Q: The target is the endoribonuclease L-PSP from Actinomycetes: MPRQIITTPNAPSSPLFSQAVRAGSQVFVSGTTGLVPSTGRMAGDDIGAQTRQALASCEAILEEAGATLDDVVEVGVLLADPADFAGMNEEYARWFPSDPPARYAAKLGAEVPGLLVSIRMTAYAPDHDA

The starting binder is a nanobody, numbered sequentially along its chain: QVQLVESGGGLVQAGGSLRLSCAASGSTISNNYVGWYRQAPGKQRELVAAIPSPRRIAYADSVKGRFTISRDNAKNTVYLQMNSLKPGDTAVYYCNLVVYDRKGTSEYWGQGTQVTVSS

Here is the predicted structure of the unmutated complex.
């Protein structure tokens, strides 16, 4: 099956990459930041606000692709400052309270003023057969 | 300034129902994290049910199918409908609100309401 480009106004966008690509049963969500799509501004100055917004944007992208956060099998978290690991985890746990997906967390190599976190996801959402 | 007031707790026989309410003031519940947690004597506080975002509801496995979280944004109130109650549901139930704004993220708790389920 050809790959499907996922686009929604409810998440940050860039001309350089797709918000997500669906290939059959798999959905690949790009690294997504805490930018608020309606304002183009970061959701807040702290790790909690940015993690929440990044997760909410990932959720919006997944929904456009026909998936949900319950379909997520792997999450990648990039942090600008390793000291934010605990604060990121506090918010993250609110979104994945049981049976969480596989995950890595690593340092973000790019220095972007005001950016604290970027989150990517892979979801497995097979078609429902009749 | 931000206050959460729980109500609706009490004594109920096993199999019965209760509805907990949490009225928030000083901040809106809309687009913020709201949840119900509980703590039985000698145990750690545990999640019961939450609305992490407008599109997501989460339940502890032990209450799925029996409890329902909901909210009324106009009344700034969160509810927990508890059906088919069991003695193991006996605990103090706490309302939780996490407010996200540009100055930072703040977490608030109510003082708790006791739920006791008799056999």
């Amino acid at each position: 099956m050809p790959r499907q480009i996922i686009t929604t106004p409810n998440a940050p966008s860039s001309p350089l990459f797709s918000q997500a690509v669906r290939a059959g049963s798999q959905v690949f969500v790009s690294g997504t930041t805490g930018l608020v799509p309606s304002t183009g501004r970061m959701a807040g100055d702290d790790i909690g606000a940015q993690t929440r917004q990044a997760l909410a944007s990932c959720e919006a992208i997944l929904e456009e692709a026909g998936a949900t956060l319950d379909d997520v099998v792997e999450v990648g978290v990039l942090l600008a400052d390793p000291a934010d690991f605990a604060g990121m985890n506090e918010e993250y746990a609110r979104w994945f309270p049981s049976d969480p997906p596989a995950r890595y967390a690593a340092k973000l190599g790019a220095e972007v003023p005001g950016l604290l976190v970027s989150i990517r996801m892979t979801a497995y959402a097979p078609d429902h057969d009749a | 300034q931000v206050q959460l007031v729980e109500s609706g707790g009490g004594l109920v026989q096993a199999g019965g129902s209760l509805r907990l309410s949490c009225a928030a003031s000083g901040s809106t519940i809309s687009n913020n994290y709201v949840g119900w947690y509980r703590q039985a004597p000698g145990k750690q506080r545990e999640l019961v049910a939450a609305i992490p975002s407008p599109r997501r509801i989460a339940y502890a496995d032990s209450v799925k199918g029996r409890f329902t979280i909901s909210r009324d944004n106009a009344k700034n109130t969160v509810y927990l409908q508890m059906n088919s109650l069991k003695p193991g549901d006996t605990a103090v139930y706490y309302c939780n609100l996490v407010v996200y704004d540009r100055k930072g993220t703040s977490e608030y708790w109510g003082q708790g309401t006791q739920v006791t389920v008799s056999s």

A: All structures and binding outcomes here come from computation, and none is a measurement.

Q: Would you expect Tyr100Gln, in the binder's CDR3, to help it engage the target?

A: No, it should hinder engagement severely. Tyr100 lies against the target's helical residues Gly48, Arg52 and Glu91, and hydrogen-bonds to Glu91. With glutamine, the binder has no reliable predicted placement. Glutamine can hydrogen-bond too, but probably cannot replace the broad ring.

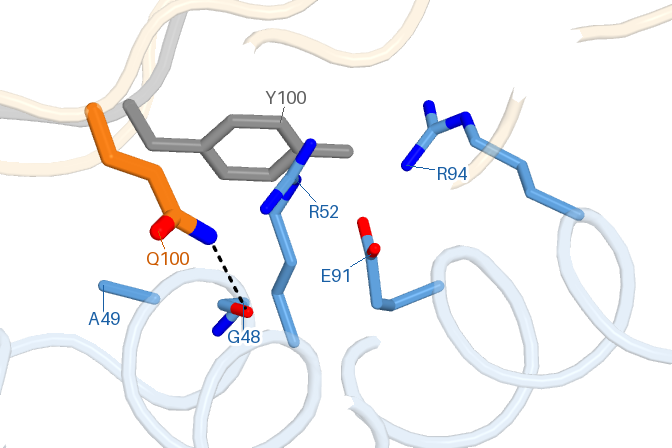
Tyr100Gln near target Gly48, Arg52 and Glu91, with the old side chain gray, the new one orange and target residues blue. The close-ups each come from a single predicted structure, whose polar contacts are dashed; the description keeps to bonds found in a majority of the models.

Q: True or false: Tyr100Thr would cost the binder some binding.

A: True, predicted binding drops. Threonine touches the target's Ala49 and Arg52 but gives up Gly48 and Glu91. It is probably too short to reach tyrosine's hydrogen-bond partner.

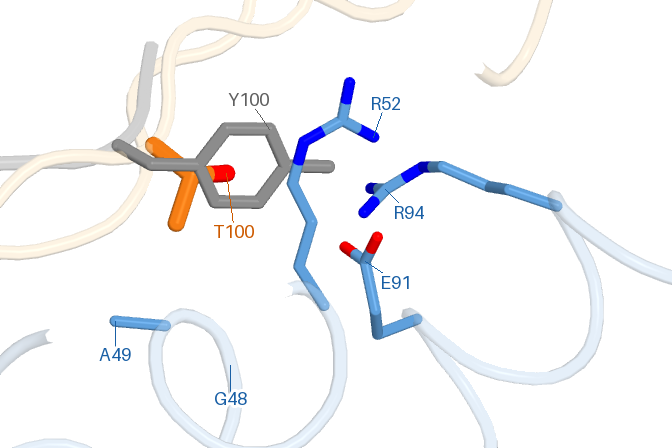
Tyr100Thr beside target Ala49, Arg52 and Glu91.

Q: How does Arg55Asn in CDR2, together with Tyr100Pro, fare against the incumbent, the best design so far?

A: Far worse, in the prediction, with no dependable docking. The pair removes both Arg55's salt bridge to the target's Glu63 and the tyrosine ring. Earlier rounds make Tyr100 a suspect, but the effects cannot be separated.

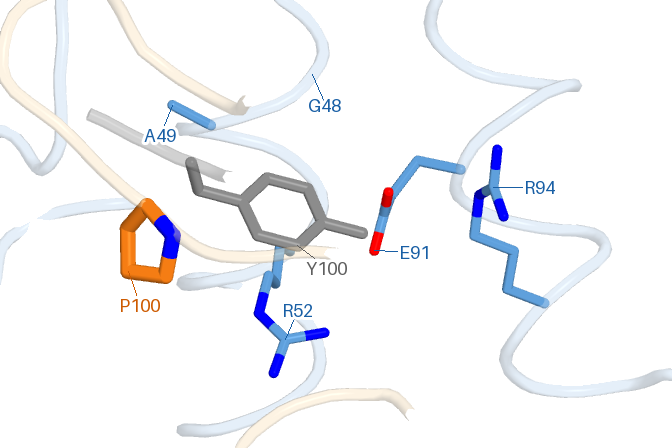
Tyr100Pro beside target Gly48, Arg52 and Glu91.

Q: Should Gly104Glu, in CDR3, help engagement?

A: Yes, it should help, and this variant becomes the incumbent. Glycine and glutamate both merely graze Asp46 in a target loop, so the contacts do not explain the gain. Replacing a flexible glycine might steady CDR3.

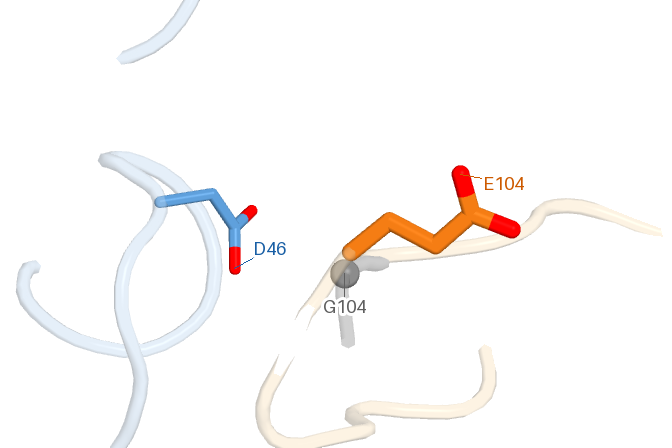
Gly104Glu beside target Asp46.

Q: True or false: Pro52Asp with Ser53Asn, both in CDR2, would cost binding.

A: True, the predicted loss is large and the binding position becomes uncertain. In the incumbent, both residues rest against the target's Trp95. Pro52's backbone hydrogen-bonds to target Arg52, and Ser53 bonds to Glu59. A charge beside tryptophan may be unwelcome, though either swap could be responsible.

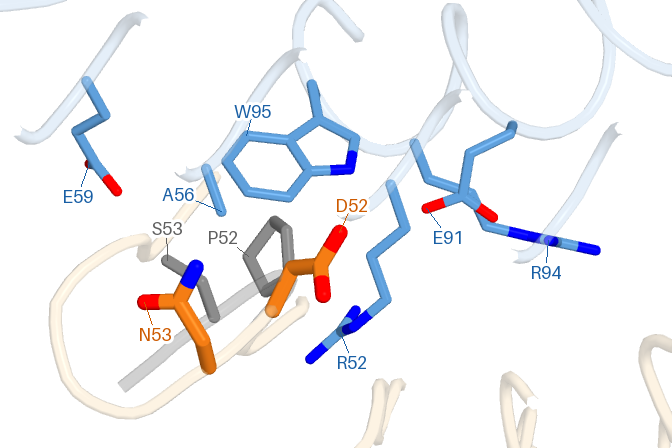
Pro52Asp and Ser53Asn near target Arg52, Glu59 and Trp95.

Q: How does Arg55Asn fare when paired with Ala58Phe, also in CDR2?

A: It is predicted to fare better, and both swaps carry forward. Asn55 gives up the salt bridge and only brushes the target's Glu59 and Glu63. Phe58, like alanine before it, sits against target Pro97, where an aromatic ring plausibly covers more surface. Elsewhere, binder Pro52 loses contact with Trp95, and binder Asp61 is no longer near the like-charged target Asp99. This round alone cannot credit either swap.

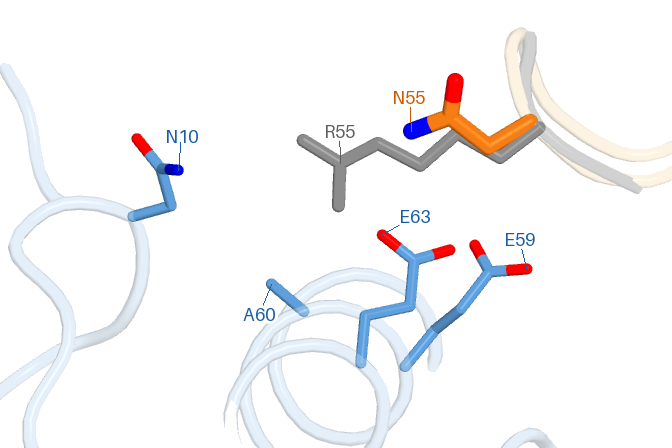
Arg55Asn beside target Glu59 and Glu63.

Q: Would you expect Tyr100Phe to help?

A: No, it should hinder engagement greatly, leaving no trustworthy model of the complex. Phenylalanine keeps the ring but lacks the hydroxyl that bonds to the target's Glu91. With glutamine and threonine also falling short, the site appears to need ring and hydroxyl together.

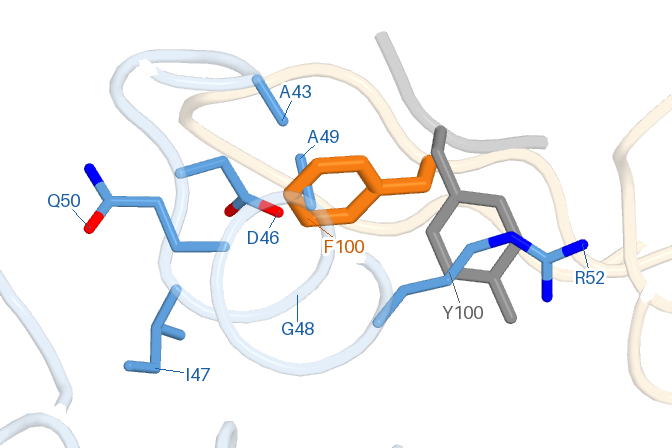
Tyr100Phe near target Gly48, Ala49 and Arg52.

Q: True or false: Tyr33Met, in CDR1, would cost binding.

A: True, much of the predicted binding goes. Tyr33 lies against Arg94 on a target helix, whereas the methionine variant has no clear placement. Aromatic faces pair well with arginine, and a flexible chain may be a poor substitute.

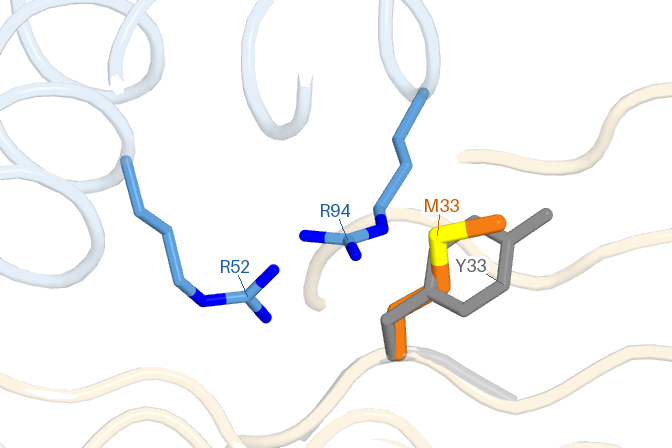
Tyr33Met beside target Arg52 and Arg94.

Q: How does Tyr33Ser compare with the incumbent?

A: It is predicted to fare far worse, again without a settled pose. Serine keeps a hydroxyl, but on a side chain probably too small to cover the target's Arg94.

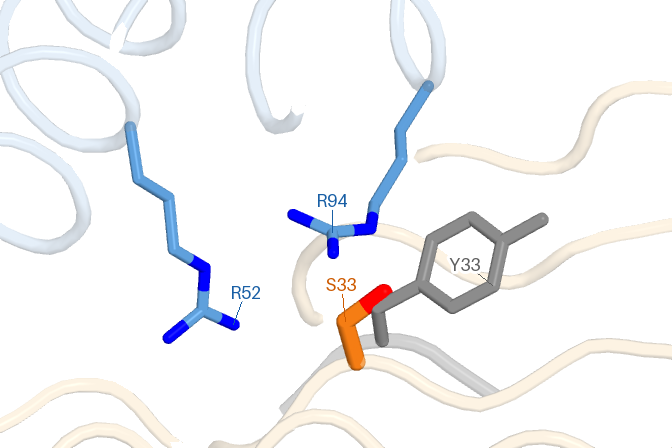
Tyr33Ser beside target Arg52 and Arg94.

Q: Would Pro52Met, combined with Glu107Trp in CDR3, help engagement?

A: No, it should be a major hindrance, and the docking becomes unreliable. In the incumbent, Pro52 makes its backbone hydrogen bond to target Arg52, while Glu107 only skims target Arg94. The added bulk may be hard to fit, but neither swap is isolated.

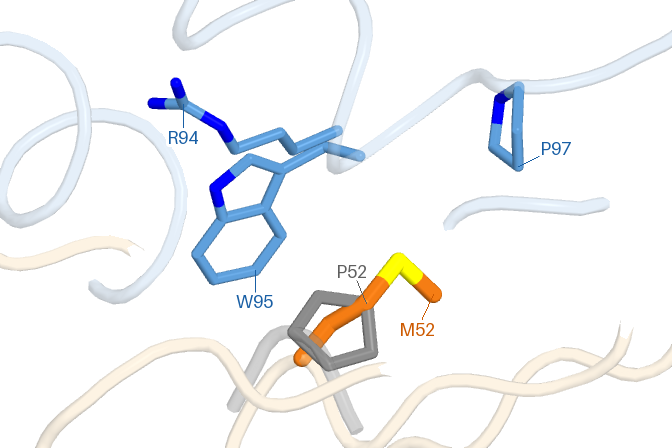
Pro52Met near target Arg94, Trp95 and Pro97.

Q: True or false: Glu104Lys would cost binding.

A: False; predicted binding is about the same, and Glu104 stays. Lysine, like glutamate, hardly meets the target's Asp46. Since opposite charges do similarly, the earlier gain probably owes more to replacing glycine than to charge.

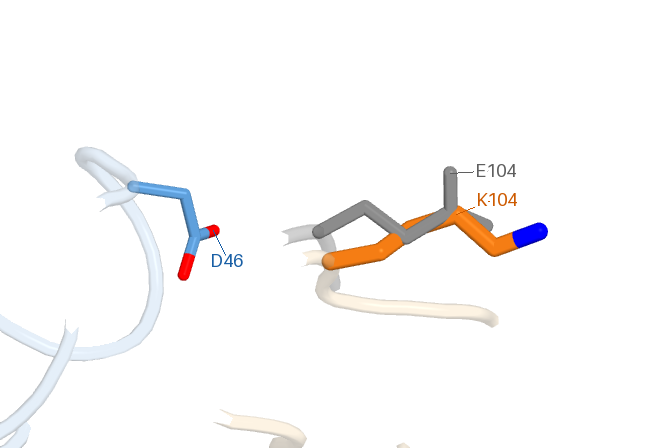
Glu104Lys beside target Asp46.

Q: How does Tyr33Glu fare?

A: Far worse, by prediction, with no credible bound arrangement. Glutamate could in principle form a salt bridge with the target's Arg94, but charge seems unable to replace the ring that lies against it.

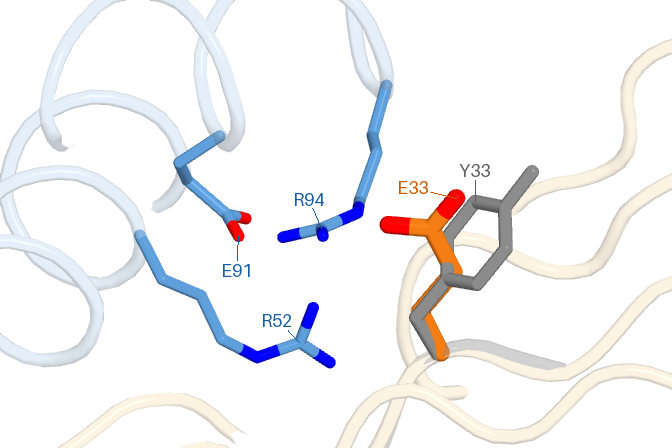
Tyr33Glu near target Arg52, Glu91 and Arg94.

Q: Would you expect Phe58Ala to help?

A: No, it should hinder engagement, so Phe58 stays. Both residues touch the target's Pro97, but a methyl group presumably covers less of it. Because Asn55 remains, this round shows that phenylalanine contributes in its own right.

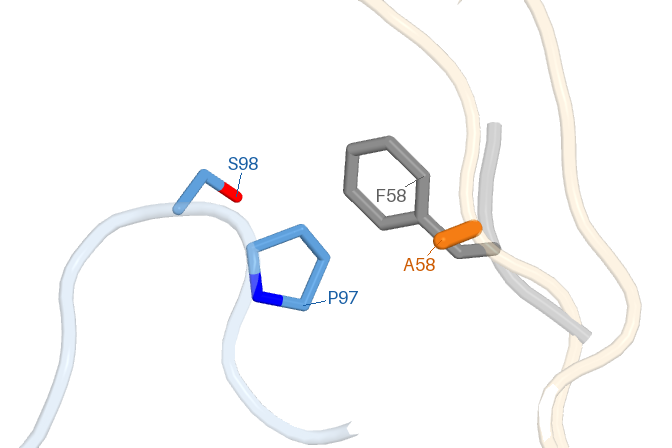
Phe58Ala beside target Pro97 and Ser98.

Q: True or false: Ser53Asn alone would cost binding.

A: True, and the predicted loss is large. Asparagine keeps serine's hydrogen bond to the target's Glu59 and its contact with Trp95, so the contacts offer no explanation. This swap could account for the earlier loss with Pro52Asp, leaving aspartate's own effect unknown.

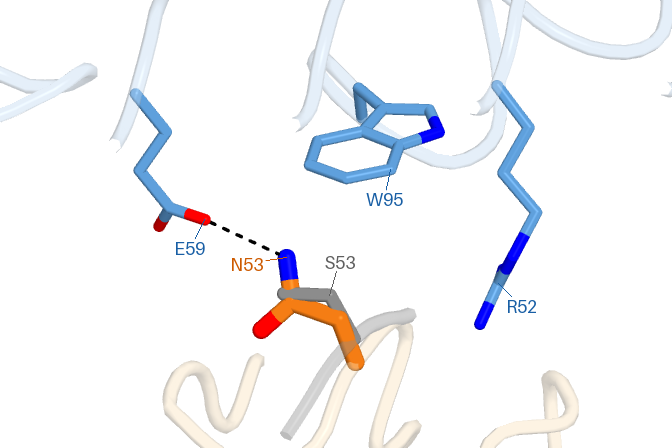
Ser53Asn beside target Arg52, Glu59 and Trp95.

Q: How does Pro52Ile compare with the incumbent?

A: It is predicted to fare far better and becomes the incumbent. Isoleucine preserves the backbone hydrogen bond to target Arg52 and also nestles against the target's Arg94, Trp95 and Pro97. Its branched, nonpolar side chain likely fills space that proline leaves open.

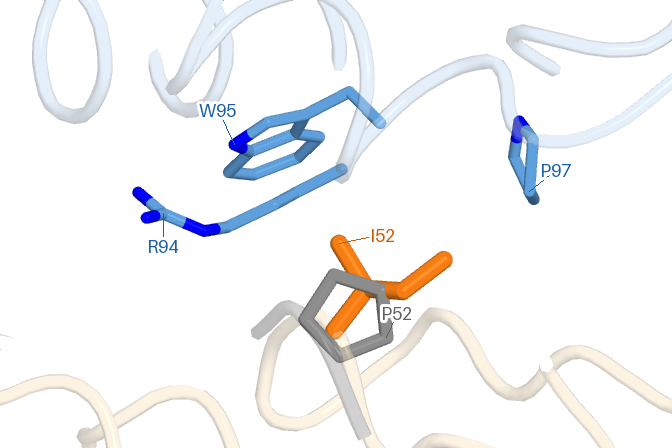
Pro52Ile beside target Arg94, Trp95 and Pro97.

Q: Should Tyr33His help the binder engage?

A: No, it should hinder engagement. Histidine still lies against the target's Arg94, and binder Asn55 gains a hydrogen bond to Glu63, but that does not compensate. Unlike methionine, serine and glutamate here, histidine keeps a defined pose, suggesting that a ring matters and tyrosine's larger one suits better.

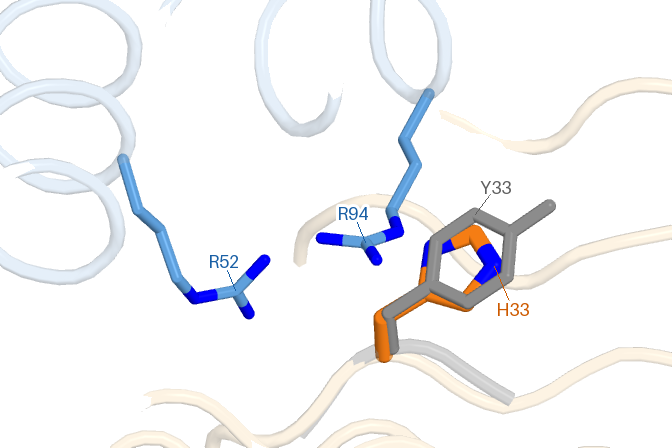
Tyr33His beside target Arg52 and Arg94.

Q: True or false: Tyr33Glu with Ile52Gln would cost binding.

A: True, predicted binding falls steeply and no convincing pose emerges. The pair removes the ring on target Arg94 and puts a polar amide where isoleucine meets Arg94, Trp95 and Pro97. Tyr33Glu is already very damaging alone, so glutamine's share is unclear.

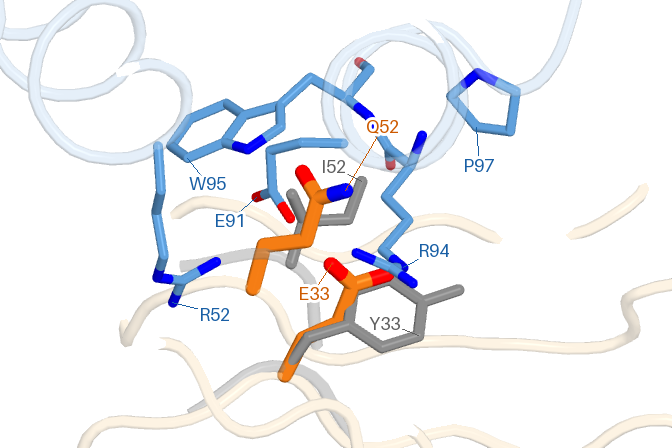
Ile52Gln and Tyr33Glu near target Arg94, Trp95 and Pro97.

Q: Which design is best overall?

A: The one carrying Pro52Ile, Arg55Asn, Ala58Phe and Gly104Glu. It is predicted to bind far better than the start, with a confidently modelled interface: QVQLVESGGGLVQAGGSLRLSCAASGSTISNNYVGWYRQAPGKQRELVAAIISPNRIFYADSVKGRFTISRDNAKNTVYLQMNSLKPGDTAVYYCNLVVYDRKETSEYWGQGTQVTVSS

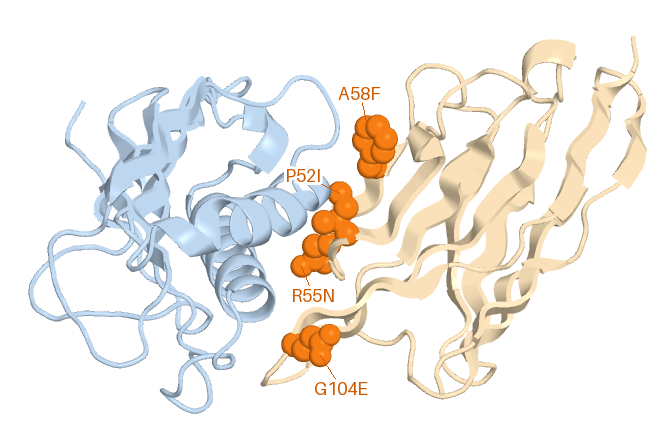
The final complex, with the target pale blue, the binder pale orange and side chains that differ from the start as orange spheres.

Q: What does this target want from a binder?

A: The predictions favor nonpolar cover for the target's Arg94, Trp95 and Pro97, supplied by Tyr33, Ile52 and Phe58. They also favor Tyr100, with its ring against target Gly48 and Arg52 and its hydroxyl toward Glu91, and a small Ser53 bonding to Glu59.

In the final model, binder Arg56 forms a salt bridge with target Asp70, Arg102 and Lys103 pair with Asp45, and Thr105 bonds to Asp46, though no round tests these positions. Binder position 104 accepts either charge, and position 55 can do without its salt bridge, at least alongside Phe58.

The predictions argue against replacing either tyrosine, even with another ring, against enlarging Ser53 to asparagine, and against returning to alanine at 58 or glycine at 104.